# A minibinder at the pocket of a prolyl isomerase

A greasy pocket surrounded by polar loops sets a binder two chemical tasks at once. It must cover nonpolar surface, yet every amide or charge it buries along the way gives up water and needs something in return. Such was the site on this target, a peptidyl-prolyl cis-trans isomerase from Candidatus Kaiserbacteria. All the structures and effects on binding described here were computed, not measured.

Target: MTADTGGETTGETPQGDVVQAQDVTVGTGAEAKPGSIVSVLYVGRLSDGTVFDSSEAHNNEPLRFQLGAQGIIPGFQIGINGMKEGGERLIAIPPAFGYGDNPVRQDPNDPASAVVIPGKSTLIFNIKLVKVEEAPPATTTSEATE

Starting 89-residue minibinder: MSLVDRFMEGYEGEEFLSPETVEEMRRFFEELEREIEGVEDDEELNRRIFSAIKRFMEEHPEIFPYSMQRYYIASRFLNMVKEERRAQQ

In the starting model, the binder's helix 4 lay across a pocket lined by the target's Tyr42, Ile73, Phe76, Tyr99 and Phe125. Helix 3 met the target loop around Pro108, and the binder's first loop approached the target's Gln70. Each candidate carried substitutions in the binder and was compared with the incumbent, the best design up to that point.

## The first loop and the rim around Gln70

The first candidate combined Y11H and Q69V. Tyr11 had rested on the target's Gln70 and hydrogen-bonded to its backbone, while Gln69, in helix 4, had lain against the target's Ile72. The binder was predicted to hold on more loosely than the incumbent. His11 still touched Gln70 but made no hydrogen bond, and Val69 only grazed Gly71 and Ile72. A new salt bridge from the binder's Glu15 to the target's Arg64, and a contact from Met68 to the target's Leu63, evidently did not compensate. Either substitution could have been responsible.

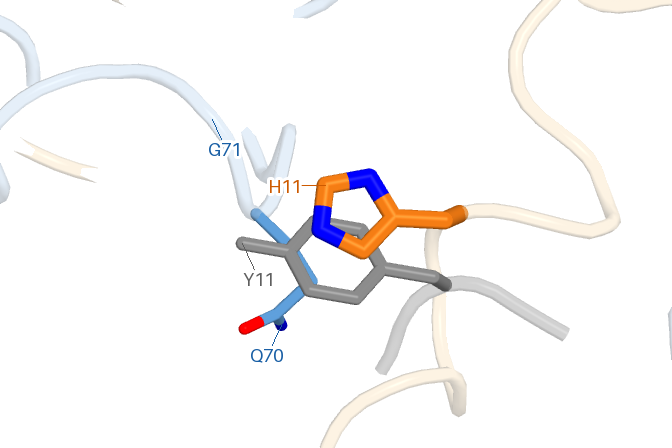
Y11H beside the target's Gln70 and Gly71, with the old side chain gray, the new one orange and target residues blue. Throughout, dashed lines are the polar contacts of just the one model drawn; only those that persist from model to model count as bonds in the text.

F16H replaced a ring that only brushed the target's Ile37, Arg64 and Gln66. Predicted binding was essentially unaltered, and the starting design remained the incumbent. His16 found no lasting contact, which suggested that the phenylalanine had contributed little in this pose.

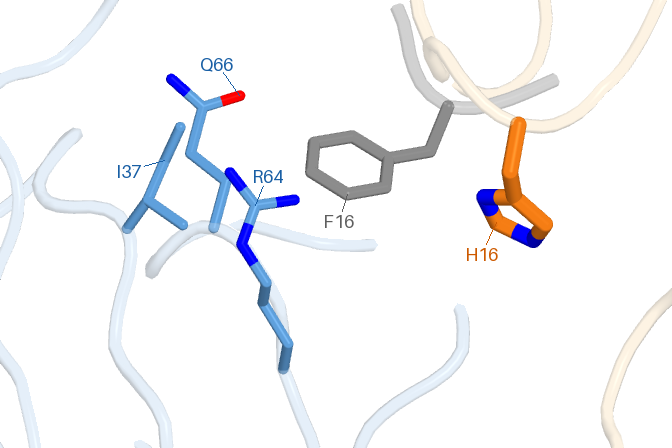
F16H with the target's Ile37, Arg64 and Gln66.

Next door, E15N removed a glutamate that lay against the target's Pro136. This left the computed affinity about where it was, and the substitution was not kept. Asn15 made only a glancing contact with the target's Gln66, so neither the charge nor the proline contact appeared to matter much.

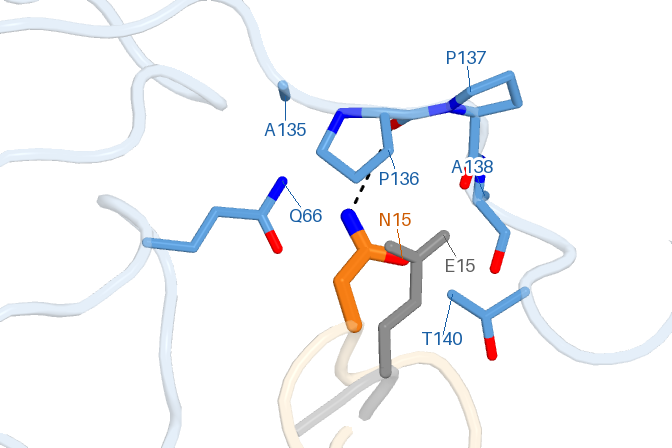
E15N with the target's Gln66 and the stretch around Pro136.

G10Q put a side chain on a loop glycine that had scarcely reached the target's Gln70. The modelled hold was far looser than the incumbent's, and the binder could no longer be placed reliably. So slight a contact did not explain this. Glycine can adopt backbone angles that other residues resist, and the loop may have depended on that freedom.

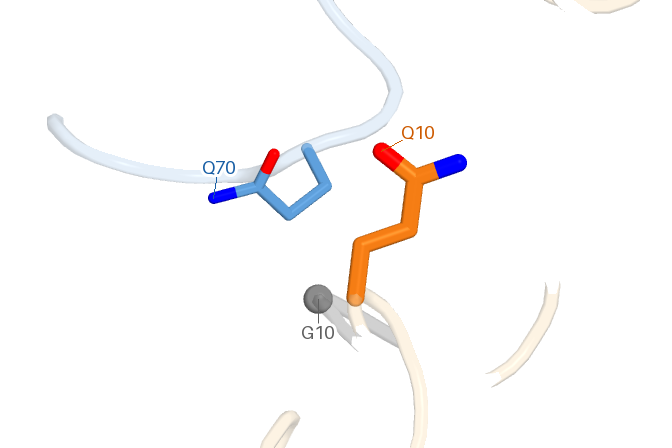
G10Q near the target's Gln70.

E14L exchanged a glutamate at the fringe of the target's Ala69 and Gln70 for a hydrophobic residue. Predicted binding was sharply reduced, and no trustworthy arrangement of the complex emerged. The glutamate's faint contacts offered no explanation.

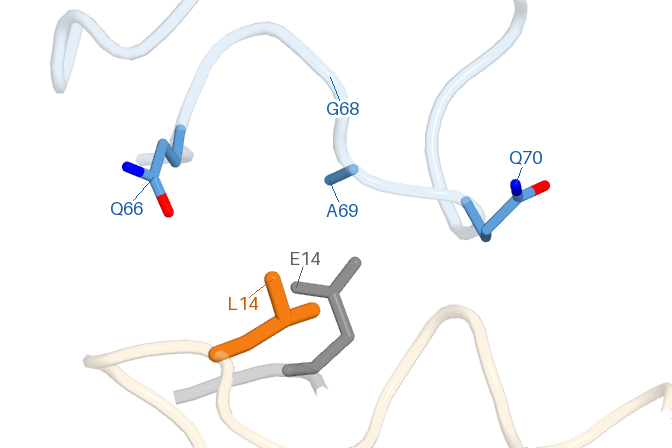
E14L with the target's Gln66, Ala69 and Gln70.

## Helix 4, the pocket and their neighbours

Q69N shortened by one methylene the glutamine that lay on the target's Ile72. It lowered the expected affinity drastically and left the binder's position uncertain. Since the amide was retained, the likelier causes were the loss of reach toward Ile72 and asparagine's poorer fit in a helix.

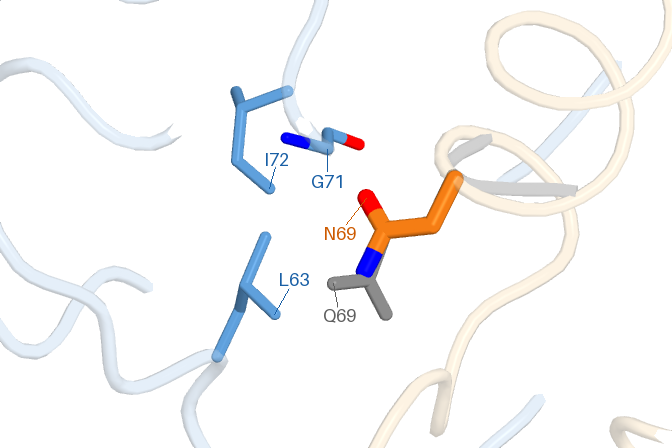
Q69N with the target's Leu63, Gly71 and Ile72.

The next candidate paired P65L with Y71R. Pro65, in the loop before helix 4, had just grazed the target's His58, whereas Tyr71 had nestled among the target's Tyr99, Val104, Val116 and Ile117. The binder was predicted to grip far more weakly than the incumbent, with no dependable binding geometry. A charged guanidinium would be expensive to bury among those side chains, but losing the proline could also have loosened the loop, and the effects could not be separated.

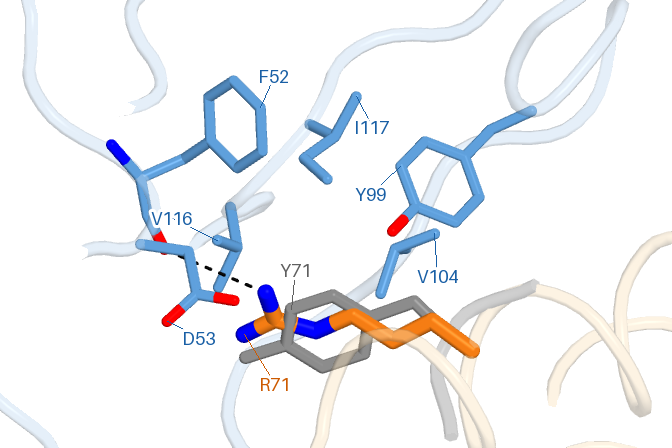
Y71R with the target's Tyr99, Val104, Val116 and Ile117.

F50Y and S75R also came together. Phe50, in helix 3, had contacted the target's Val104 and Pro108, and Ser75 had sat against the target's Tyr99. Computed binding fell steeply, and the model did not settle on a convincing complex. The added hydroxyl may have been unwelcome on a nonpolar patch, or arginine too large for the space serine had occupied; neither was tested alone.

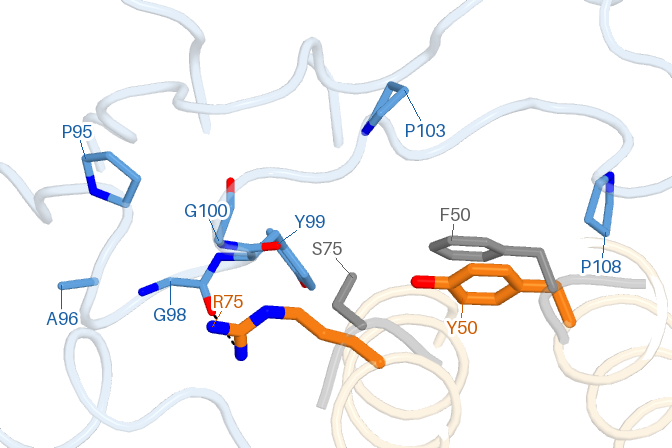
S75R and F50Y with the target's Gly98, Tyr99, Pro103 and Pro108.

M68Q went to the centre of the site. Met68 had reached in among the target's Tyr42, Ile73, Phe76 and Phe125, while its backbone hydrogen-bonded to Asp53 and Tyr99. The substitution lowered the predicted affinity. Gln68 preserved the backbone bonds and still touched Tyr42 and Ile73, but lost both phenylalanines. Glutamine is nearly as long as methionine, so the trouble was probably polarity: an amide is poorly repaid for leaving water to sit among aromatic rings.

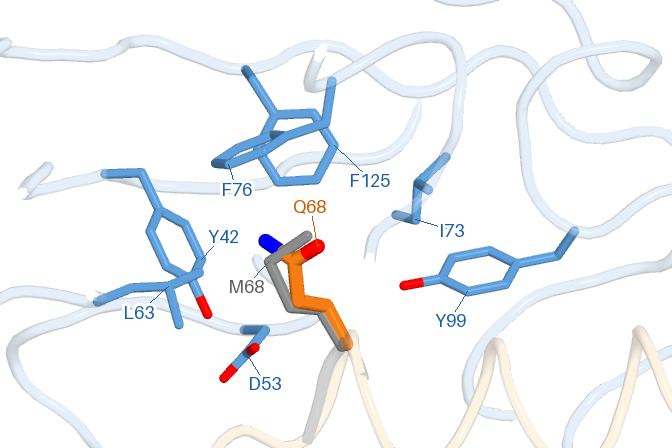
M68Q among the target's Tyr42, Ile73, Phe76, Tyr99 and Phe125.

Another candidate joined E14F to Q69V, replacing the glutamate near the target's Ala69 and Gln70 and the glutamine on its Ile72. The modelled hold was looser than the incumbent's. Phe14 only skimmed Gly71, Val69 again sat at the edge of Gly71 and Ile72, and the binder's Arg47 lost its hydrogen bond to the target's Asn109. Both candidates containing Val69 had now fallen short, which cast suspicion on that short, branched side chain without isolating it.

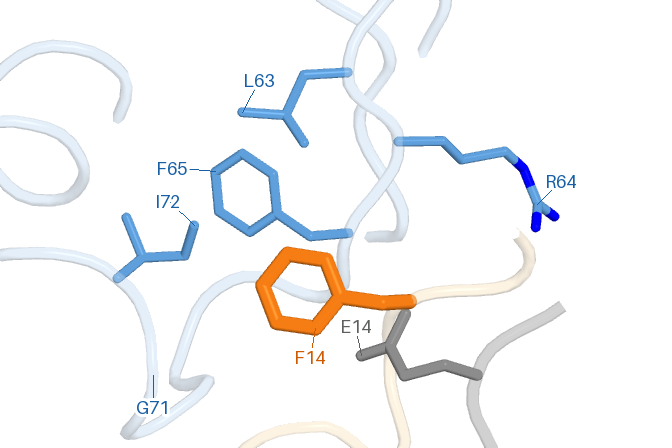
E14F with the target's Leu63, Arg64, Gly71 and Ile72, the old binder laid onto the new pose.

Farther along helix 4, N79G removed an amide that had hydrogen-bonded to the target's Asn102. Predicted binding was greatly reduced. Gly79 had no persistent partner, and the binder's Ser75 came away from the target's Tyr99. The lost bond was a plausible cause, perhaps compounded by glycine's tendency to destabilize helices.

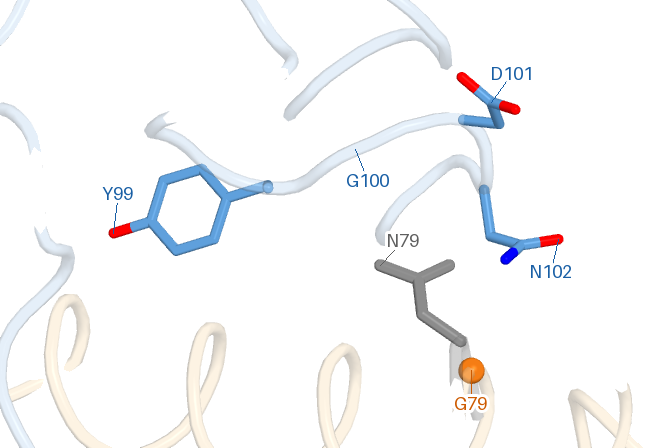
N79G opposite the target's Tyr99 through Asn102.

Y71H put a smaller, more polar ring in place of the tyrosine lodged among the target's Tyr99, Val104, Val116 and Ile117. It lowered the computed affinity. His71 kept Tyr99 and Val104 but no longer reached Val116 or Ile117. This patch seemed to prefer a large, mostly nonpolar ring, a reading that also fitted the earlier candidate containing Arg71.

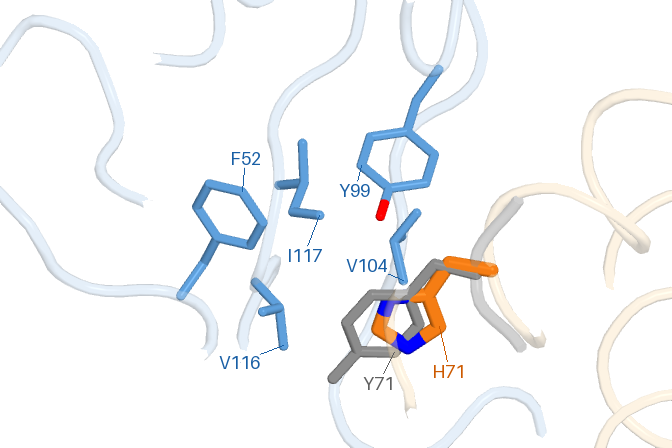
Y71H with the target's Tyr99, Val104, Val116 and Ile117.

N79L replaced the asparagine bonded to the target's Asn102 with a nonpolar residue of similar size. The binder was predicted to hold on far more loosely than the incumbent, and its placement became unreliable. Leucine suits helices well, so helix stability could hardly explain both results at this position. What leucine and glycine had in common was the lack of a polar side chain for Asn102.

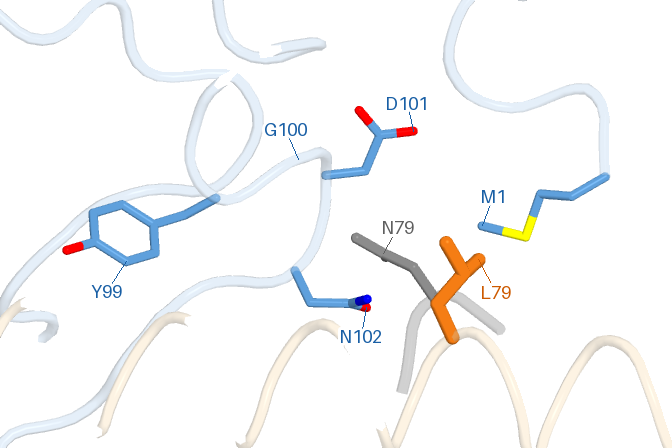
N79L opposite the target's Tyr99 through Asn102.

## Around the pocket: the Gln70, Pro108 and His58 loops

Y11F removed only the hydroxyl from the tyrosine that rested on the target's Gln70 and bonded to its backbone. Predicted binding was enhanced, and this candidate became the incumbent. Phe11 remained against Gln70, and the binder's Arg76 now hydrogen-bonded to that residue's backbone. The ring was apparently the useful part of the tyrosine, and dropping the hydroxyl may have made way for the arginine.

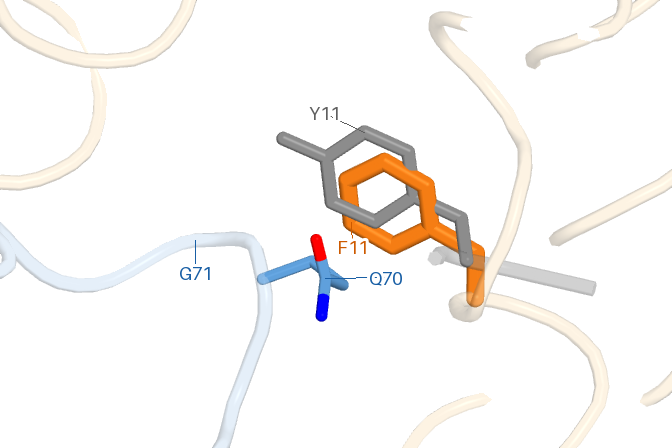
Y11F beside the target's Gln70 and Gly71.

On that background, K54M changed a helix 3 lysine that lay on the target's Pro108. It raised the expected affinity and was carried forward with Phe11. Met54 kept the proline contact, although the binder's Arg47 lost its bond to the target's Asn109 and Tyr71 slipped off the target's Val116. The contacts alone did not account for the gain. Possibly methionine covered the nonpolar proline ring without the cost of bringing a charge alongside it.

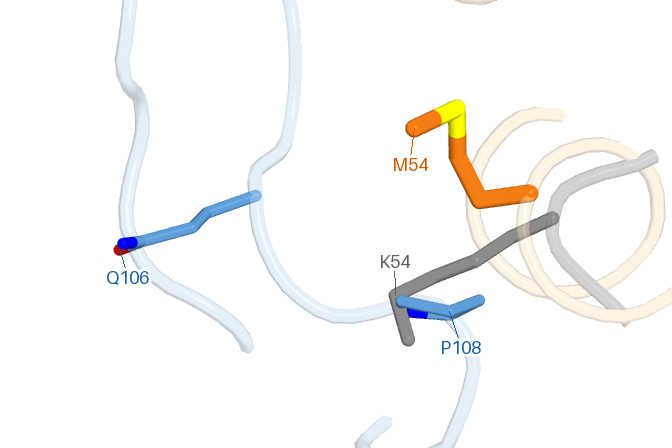
K54M with the target's Gln106 and Pro108.

Y66H and S67N were then made together at the entrance to helix 4. Tyr66 had touched the target's Tyr42, His58 and Leu63 and bonded to the backbone of Glu61 and Pro62; Ser67 had lain against the target's Asp53. The modelled grip was tighter than the incumbent's, and both substitutions were kept.

His66 retained the ring contacts and the Glu61 bond, and gave up the Pro62 bond while gaining one to Tyr42. Asn67 leaned on His58, with backbone hydrogen bonds to Asp53 and His58. In helix 3, the binder's Asn46 bonded to the target's Arg105, and Arg47 and Ser51 to the backbone of Pro111 and Pro108, respectively. The pair may have seated the whole binder more snugly, though neither could be credited alone.

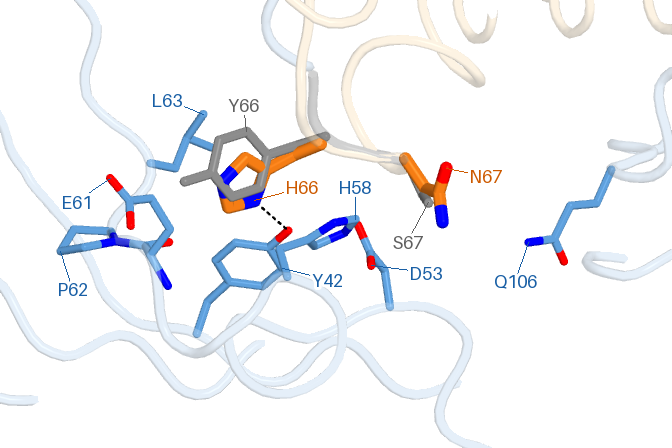
Y66H and S67N with the target's Tyr42, Asp53, His58, Glu61 and Leu63.

F11N and L78E made two hydrophobic residues polar: Phe11, on the target's Gln70, and Leu78, against its Asn102. Predicted binding was reduced, so the incumbent stood. Glu78 stayed against Asn102, and the binder's Asn46 picked up the target's Pro103, but Asn11 hardly reached Gln70. The binder's Glu14 and Phe16 also lost contacts they had by then acquired, the former with Ala69 and Gln70 and the latter with Ile37. This suggested that the ring at position 11 helped seat the loop, although the new charge at 78 could have contributed to the loss.

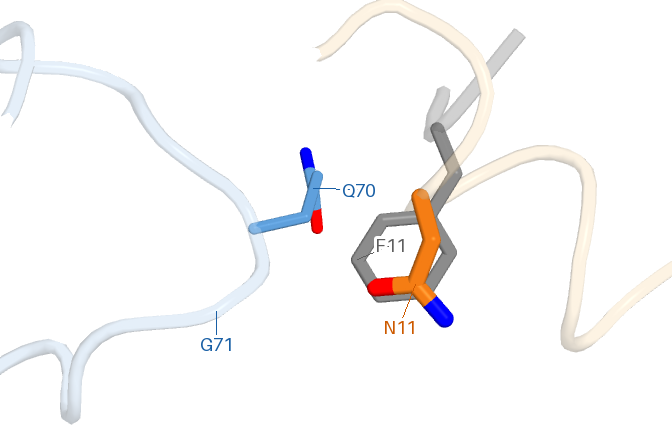
F11N beside the target's Gln70 and Gly71.

Y72W enlarged a ring that spanned the target's Gly71, Ile72, Ile73, Pro74 and Tyr99. The computed affinity was about unchanged, and the tyrosine stayed. Trp72 covered the same residues and bonded to the backbone of Gln70, but the binder's Arg76 lost its own bond there, and Arg47 left the target's Ala112. The gains and losses seemed to cancel.

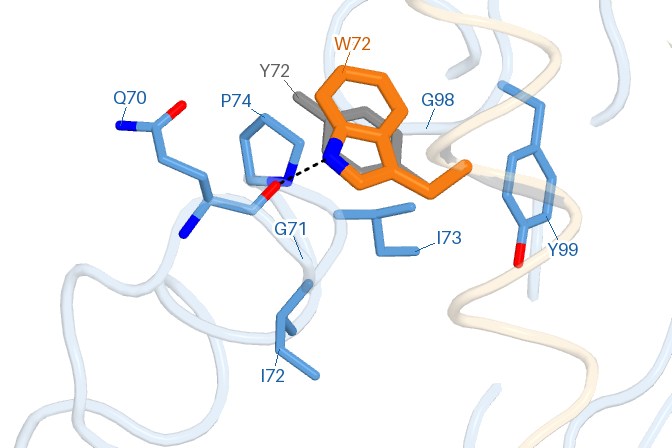
Y72W with the target's Gln70 through Pro74 and Tyr99.

## What the site asked of a binder

The best design carried Y11F, K54M, Y66H and S67N. It was predicted to bind far better than the starting design, with a confidently modelled interface.

Final sequence: MSLVDRFMEGFEGEEFLSPETVEEMRRFFEELEREIEGVEDDEELNRRIFSAIMRFMEEHPEIFPHNMQRYYIASRFLNMVKEERRAQQ

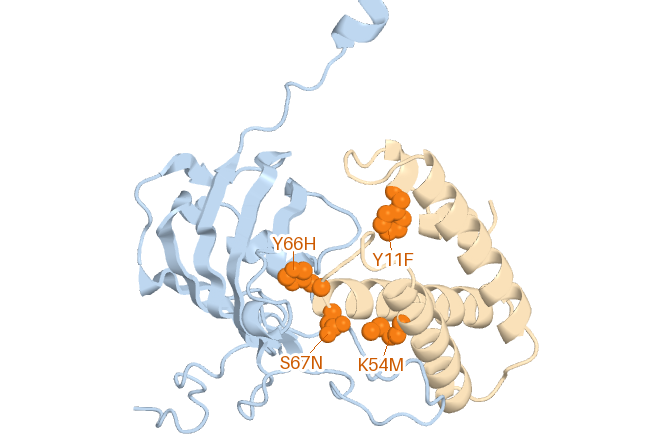
The final complex, with the target pale blue, the binder pale orange and side chains that differ from the start as orange spheres.

The predictions favored a nonpolar core on the binder's helix 4: methionine at 68 reaching the target's Phe76 and Phe125, a large aromatic ring at 71 against Val104 and Ile117, and tyrosine or tryptophan at 72. Around it, they favored phenylalanine at 11 on Gln70, uncharged methionine at 54 on Pro108, and His66 with Asn67, as a pair, at the polar edge by Asp53 and His58. They also favored keeping Gly10, Glu14, Gln69 and Asn79, although Asn79 no longer showed its bond to Asn102 in the final model. Positions 15 and 16 tolerated the changes tried on the starting design.

The changes to avoid, by these predictions, were more polar residues at 68 and 71, a shorter side chain at 69, and removal of the amide at 79. Extra hydrophobicity was no general remedy, since leucine at either 14 or 79 was strongly disfavored.